Researcher: What is the target, and where does the binder sit?

Modeller: It is a CheW-like domain-containing protein from Sphingomonadaceae, possibly just one domain of it. The site consists mostly of strands, offering exposed backbone and hydrophobic side chains, with charged residues alongside. None of these binders has been made or tested, so structures and outcomes alike are predictions.

Researcher: The target sequence is: MNELLLIVVIAGERIALRSGDVQSVIELDLLAPVPCAPDHVAGLSALRSRVLTVIDCQCALGLGMAPNREAGAPAAVIDHDGHAYALLLDGIRNVTEARSAPGPVRTRMGGNWAGMSHGMVETDEGPVLLLDVGTVIAGPREVRAA

The starting design, a 63-residue minibinder, is: NQLSKFLQDNVIFVIAYKKYPDNDKKQDEYIRERGISLTEREKRFLRRMAGTPFFQKLIKRLQ

A model of the two together, with the target as the first chain:
């Protein structure tokens, strides 16, 4: 059985998430900014009594702050390393099957896209970039600092 | 099974909405019988998304 991919839009691009990584898709109830947080951390939200750390994926990719950093924005809920995150999305599109393992990024997408992906995956609708949700949550290398 | 429990719960609500589009009480009954609890904001979002290819394809995968 081929892996299911959830097709979303981030920074204007059609991007895949592994279905197994996504706990739910939601609309953000609220967005409370956190002083002094890294730029890609948009703030805090909540779902059913769980606190969600809201991640601006566009910002994490080095593409400036997302225009929809606000309550009402669509998001994918991810459990990562025992913490709950909400990845901001531009939109939610489709579900499709992976027809290949992730392979080399063949397009010129900039370093941040390649560095924050598992690679390109073939689908019946063409190749799609599979996002590395853990790396996006961690943010740009400058934020992670060695 | 490729879907998380909570995403499956979301799909089950979309199924309830498609079965009883004009009857919120029957929608709530349907999910309550299956041990599912969703906030009113979650239900409003799912009703708006019910007709999208995203949920239509998830329903097919779950069945």
């Amino acid at each position: 059985m081929n892996e299911l991919l959830l097709i979303v839009v981030i920074a204007g691009e059609r991007i895949a998430l592994r279905s197994g990584d996504v706990q739910s898709v939601i609309e953000l109830d609220l967005l409370a900014p956190v002083p002094c947080a890294p730029d890609h951390v948009a703030g805090l939200s909540a779902l059913r009594s769980r606190v969600l750390t809201v991640i601006d994926c566009q910002c994490a990719l080095g593409l400036g702050m997302a225009p929809n950093r606000e309550a009402g924005a669509p998001a994918a809920v991810i459990d990562h390393d025992g913490h709950a995150y909400a990845l901001l999305l531009d939109g939610i599109r489709n579900v499709t099957e992976a027809r290949s393992a992730p392979g080399p990024v063949r397009t010129r997408m900039g370093g941040n896209w390649a560095g924050m992906s598992h690679g390109m995956v073939e689908t019946d609708e063409g190749p799609v970039l599979l996002l590395d949700v853990g790396t996006v949550i961690a943010g740009p290398r400058e934020v992670r600092a060695a | 099974n490729q879907l998380s429990k909570f995403l499956q719960d979301n799909v089950i609500f979309v199924i309830a909405y498609k079965k009883y589009p004009d009857n919120d009480k029957k929608q709530d009954e349907y999910i309550r019988e299956r041990g599912i609890s969703l906030t009113e904001r979650e239900k409003r979002f799912l009703r708006r998304m019910a007709g999208t290819p995203f949920f239509q394809k998830l329903i097919k995968r779950l069945q």

Each step is compared with the parent, the best design so far. What does the replacement S4Q do?

Modeller: Binder S4, in a loop, hydrogen-bonds to the backbone of target V22 and Q23. With glutamine, the design is far less likely to bind, by the model. No reliable pose emerges; a longer side chain probably cannot sit so close to that backbone.

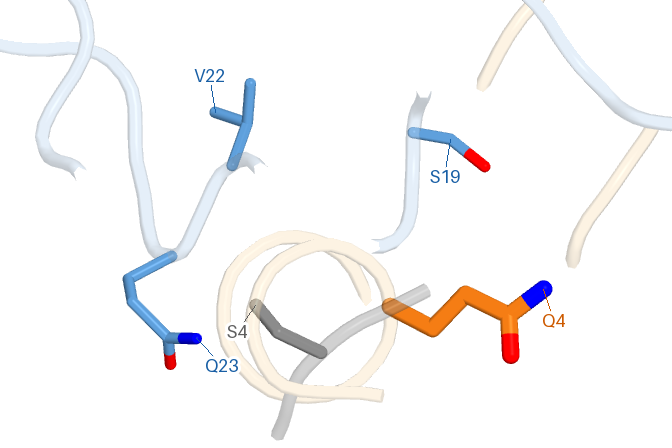
S4Q overlaid on the parent's pose near target S19, V22 and Q23, with the old side chain gray, the new one orange and target residues blue. Each close-up shows one of several predicted models, with close polar atoms joined by dashes; some don't hold up in repeat predictions, and the text doesn't count them.

Researcher: And S4Y?

Modeller: Tyrosine replaces the same backbone-bonding serine, and the model makes binding far less likely. The binder's placement is uncertain. The hydroxyl survives, but on the end of a ring it presumably overshoots serine's partners.

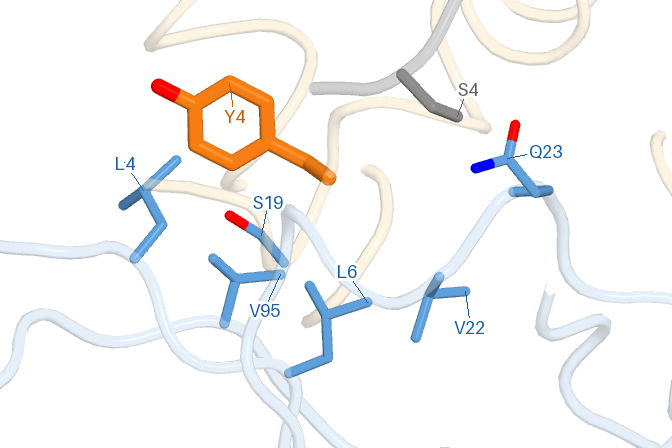
S4Y overlaid on the parent's pose, near target L4, L6, V22 and Q23.

Researcher: What about S4Y+F54N?

Modeller: This also replaces binder F54, in helix 4, which rests against target L6, V25 and I92 through V95. The pair is far less likely to bind, by the model, and has no settled pose. Asparagine should cover that hydrophobic patch poorly, but S4Y alone could account for the result.

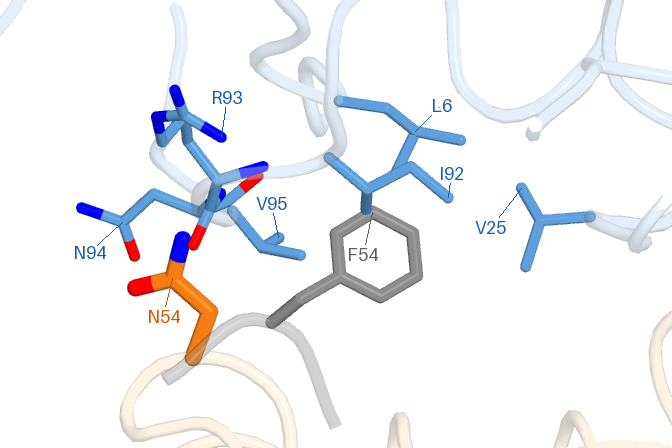
F54N overlaid on the parent's pose, among target L6, V25, I92 and V95.

Researcher: How does F45D fare?

Modeller: Binder F45, in helix 3, lies across target V25, I26 and E27. Predicted binding becomes far less likely, with no dependable placement. Aspartate probably costs twice, removing the ring's packing and putting negative charge beside target E27.

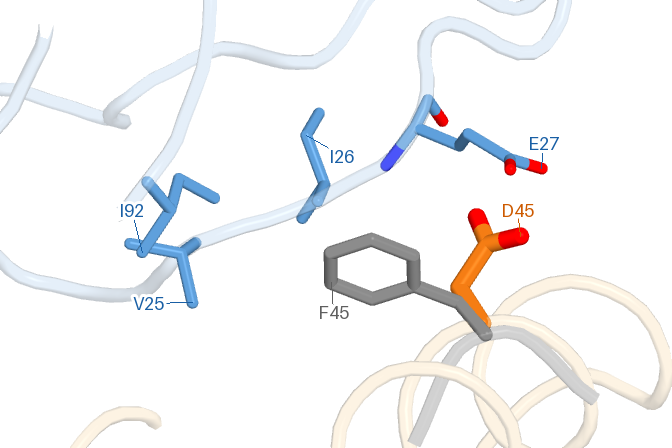
F45D overlaid on the parent's pose, beside target V25, I26, E27 and I92.

Researcher: What happens with L3F?

Modeller: Binder L3, in a loop, only grazes target L4 and S19. The model finds this variant far less likely to bind and cannot place it reliably. Leucine's faint contacts do not explain so large a loss.

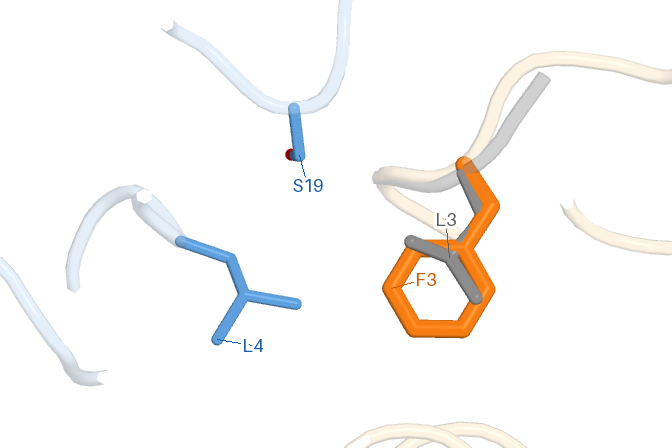
L3F beside target L4 and S19.

Researcher: And P53Q?

Modeller: Binder P53, in helix 4, just brushes target R93 and N94. With glutamine the design is more likely to bind, by the model, and becomes the parent. Q53 rests against target N94 and hydrogen-bonds to it, a plausible reason, since proline has no donor to offer.

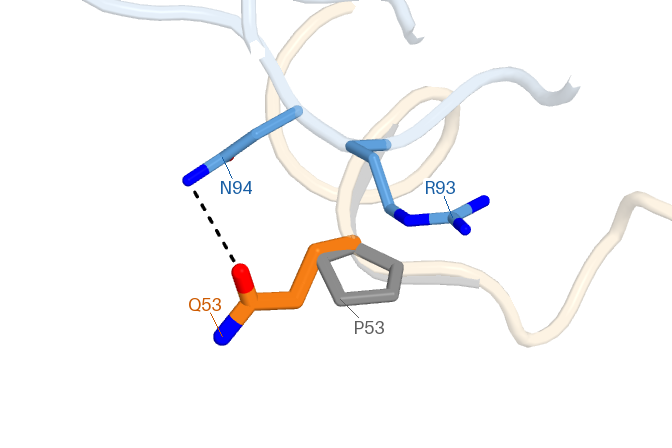
P53Q beside target R93 and N94.

Researcher: What does Q2E+F45Y do?

Modeller: Binder Q2, in a loop, hydrogen-bonds to the backbone of target N2 and L4, while binder F45 covers target V25 to E27. Binding is predicted to be far less likely. Y45 keeps the ring's contacts, but E2 only skims target S19 and G20, and binder Q53 loses its bond to target N94. Losing glutamine's hydrogen-bond donor may matter, though neither replacement is isolated.

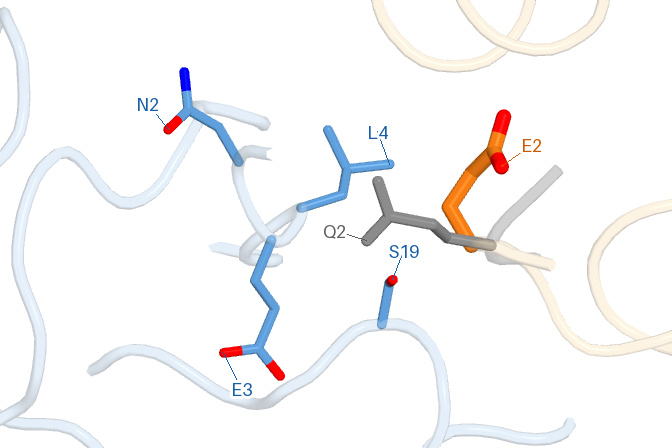
Q2E near target N2, E3, L4 and S19.

Researcher: How about S4V+F55R?

Modeller: Binder S4 bonds to the target backbone, and F55, in helix 4, touches target V25. By the model, this pair is far less likely to bind, and its pose is unresolved. Valine lacks the hydroxyl and arginine brings charge to a hydrophobic contact; either could be responsible.

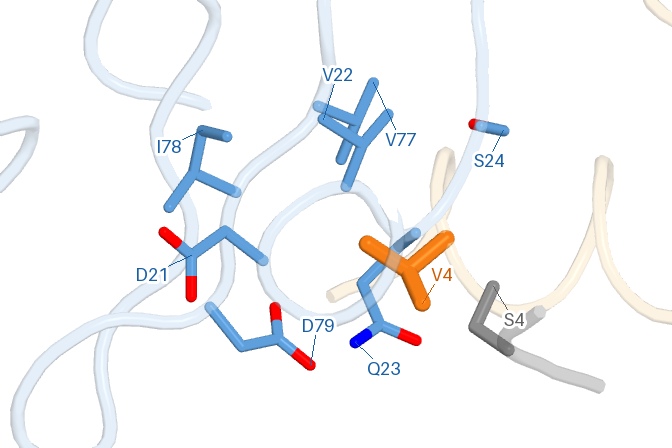
S4V overlaid on the parent's pose, near target D21, V22, Q23 and S24.

Researcher: And L38V+F45P?

Modeller: Binder L38, in a loop, hardly reaches target R48, while binder F45 lies on the target's V25 strand. Binding becomes far less likely in the model, with no trustworthy pose. Proline removes the ring and may distort helix 3, although L38V could contribute.

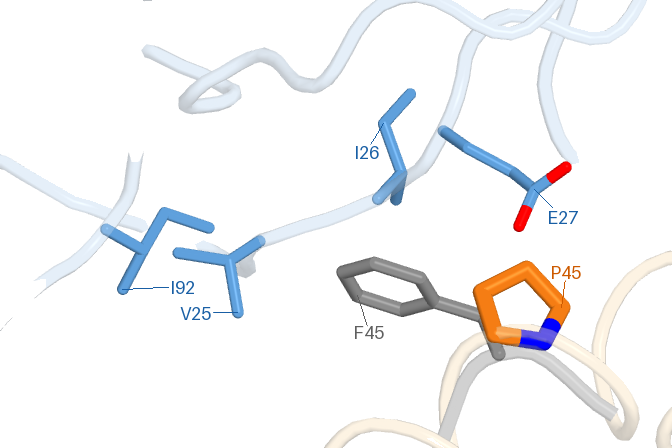
F45P overlaid on the parent's pose, beside target V25, I26, E27 and I92.

Researcher: What comes of E42D+F45R?

Modeller: Along with the F45 ring, this changes binder E42, in helix 3, which touches target L47 and forms a salt bridge with target R48. The model rates the design far less likely to bind and gives no clear placement. Shorter reach at 42 and lost aromatic packing at 45 are both plausible causes.

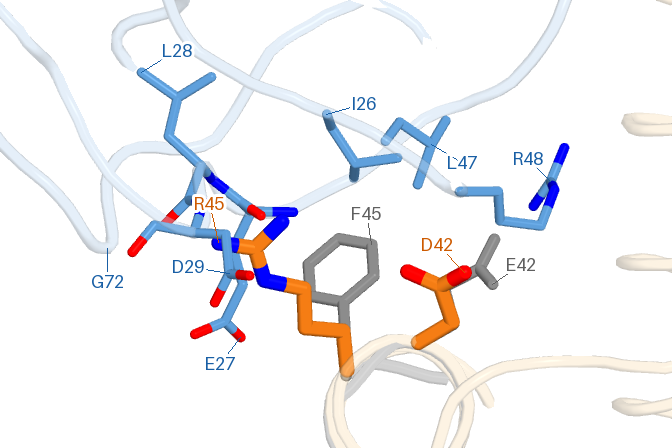
E42D+F45R overlaid on the parent's pose, near target I26, E27, L47 and R48.

Researcher: And F6N+E42A?

Modeller: Binder F6, in helix 1, leans on target Q23 and R48, the latter also being binder E42's partner. This variant is far less likely to bind, by the model. Its contacts cannot be trusted, but alanine cannot form the salt bridge, and both replacements may loosen the hold on target R48.

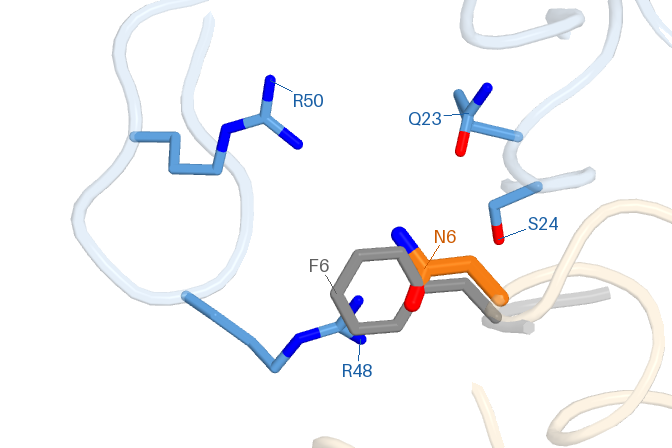
F6N near target Q23, S24, R48 and R50.

Researcher: What about S4W+F45K?

Modeller: Binder S4 and F45 meet opposite ends of the target stretch from V22 to E27. The prediction is that binding is far less likely, with no firm pose. Tryptophan is probably too bulky and lysine a poor substitute for a flat ring, but their effects cannot be separated.

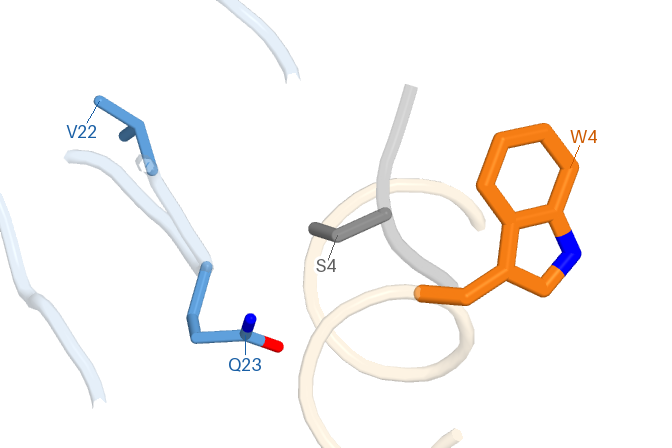
S4W overlaid on the parent's pose, beside target V22 and Q23.

Researcher: How does S4R+F6L do?

Modeller: Both old residues touch target Q23, and binder F6 also reaches target R48. The pair is less likely to bind, by the model. Binder R4 finds no lasting partner, binder L6 meets target G20, V22 and Q23, and binder L7 gains packing, while binder Q2 loses its bonds to target N2 and L4. The binder's N-terminal segment seems to shift, perhaps to accommodate arginine.

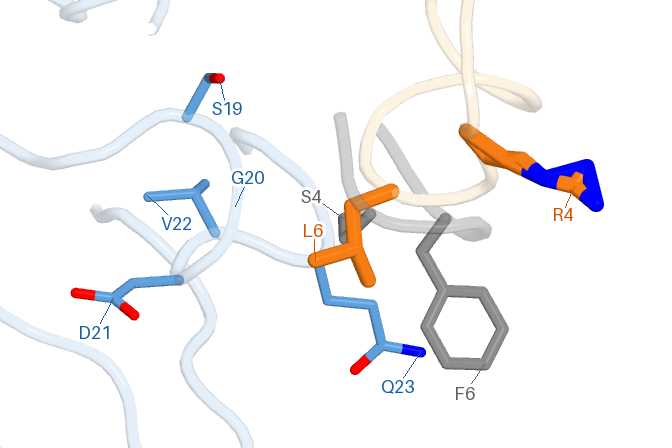
S4R+F6L near target S19 through Q23, with the parent overlaid on the new pose.

Researcher: And R41N?

Modeller: Binder R41, in helix 3, forms salt bridges with target E27 and D29 and hydrogen-bonds to the backbone of target L28. Asparagine leaves the design less likely to bind in the model. N41 hydrogen-bonds to target D29, but a short, neutral side chain apparently cannot make up for a charge spanning both acids.

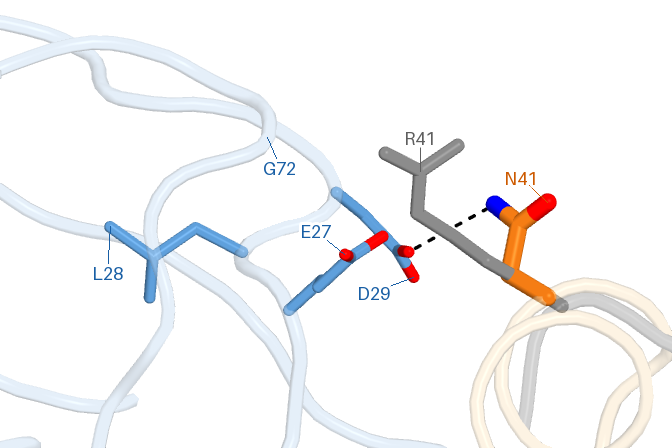
R41N near target E27, L28, D29 and G72.

Researcher: What does F6E+K60E do?

Modeller: Binder F6 rests on target Q23 and R48; binder K60, in helix 4, has no consistent target contact. This design is far more likely to bind, by the model, and becomes the parent. E6 still touches target Q23 and adds salt bridges to target R48 and R50, while E60 stays off the interface. Binder S4 loses its bond to target V22, and binder Q53 its contacts with target N94. The new charge pairing probably outweighs those losses, though K60E may help indirectly.

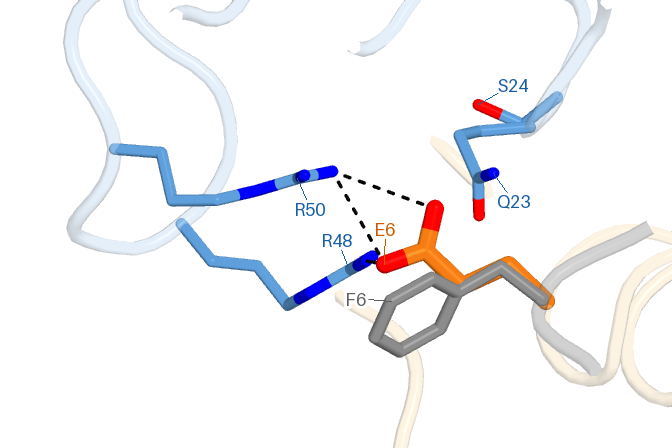
F6E near target Q23, S24, R48 and R50.

Researcher: What about F45R alone, on this parent?

Modeller: The old ring spans target V25 to E27. The model judges the variant less likely to bind. R45 hydrogen-bonds to the backbone of target V25 and touches target I26 and E27, but binder R41 loses its salt bridge to E27, and binder L7 its backbone bond to target Q23. The neighbouring binder arginines may interfere with each other.

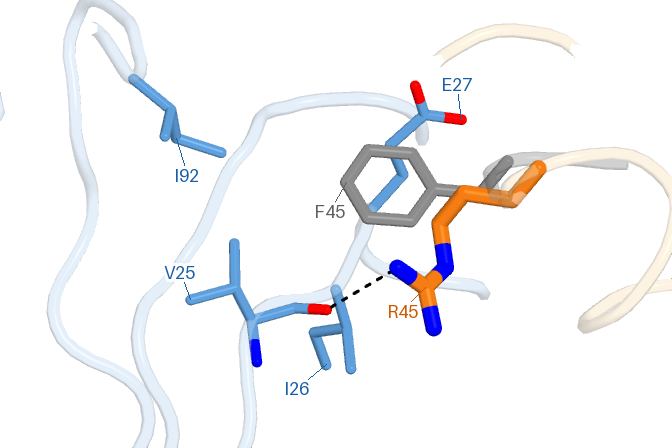
F45R beside target V25, I26, E27 and I92.

Researcher: And Q2V+F54Q?

Modeller: Binder Q2 bonds to the target's N-terminal backbone, and binder F54 fills the patch around target L6, V25, I92 and V95. Binding is far less likely, by the model, and no pose is convincing. Valine cannot make side-chain hydrogen bonds and glutamine is polar, so both anchors may suffer.

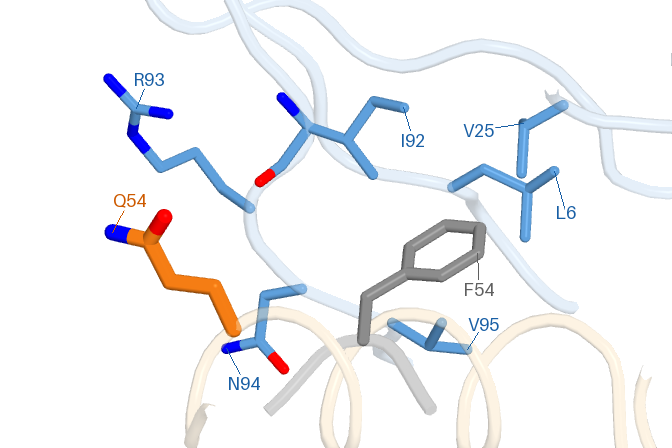
F54Q overlaid on the parent's pose, among target L6, V25, I92 and V95.

Researcher: How does N10Q+R61Y fare?

Modeller: Binder N10, in helix 1, scarcely reaches target S24 and V25. Binder R61, in helix 4, touches target L4 and forms a salt bridge with target E97. The model finds the pair more likely to bind, so both replacements are kept. Q10 meets target S24 and hydrogen-bonds to the backbone of target V25, while Y61 gives up the salt bridge and lies against target M1 and L4. Longer reach, hydrophobic packing or both could explain the gain.

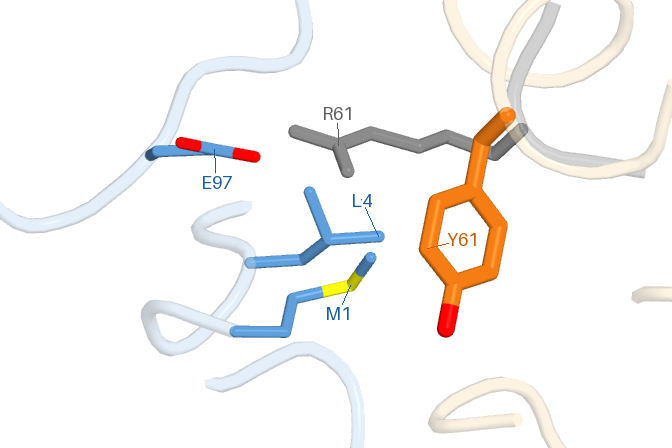
R61Y near target M1, L4 and E97.

Researcher: Which design is best overall?

Modeller: The one carrying F6E+N10Q+P53Q+K60E+R61Y, which the model makes far more likely to bind than the start, with a confidently predicted interface. Its sequence is: NQLSKELQDQVIFVIAYKKYPDNDKKQDEYIRERGISLTEREKRFLRRMAGTQFFQKLIEYLQ

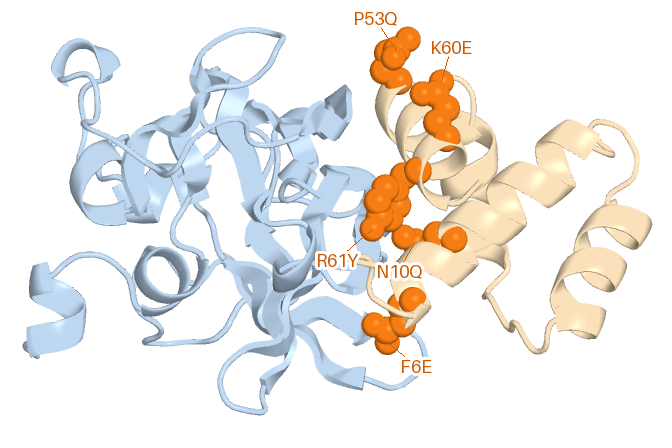
The whole final complex, with the target pale blue, the binder pale orange and side chains that differ from the start as orange spheres.

Researcher: What does this target want from a binder?

Modeller: The predictions favor hydrogen bonds to its exposed backbone, from side chains of suitable length: glutamine at binder position 2, a small serine at 4 and probably glutamine at 10. Binder L7 adds a backbone bond to target Q23.

They also favor hydrophobic cover for the strands. Binder F45 lies over target V25 to E27, and binder F54 sits among target L6, V25, I92 and V95, supported by binder M49, F55 and L58. Tyrosine at 61 appears to suit target M1 and L4, though it arrives only together with Q10. Glutamine at 53 is preferred to proline, even though its bond to target N94 does not persist.

Around that core, they favor complementary charges: binder R41 and R48 facing target E27, with R41 also reaching target D29, and glutamates at binder positions 42 and 6 facing target R48 and R50.

The predictions argue against larger residues at binder position 4, phenylalanine at 3, a charge of either sign at 45 and a short, neutral residue at 41. Replacing binder Q2 or E42, or making 54 or 55 polar, also looks unfavorable, though that evidence comes only from paired replacements.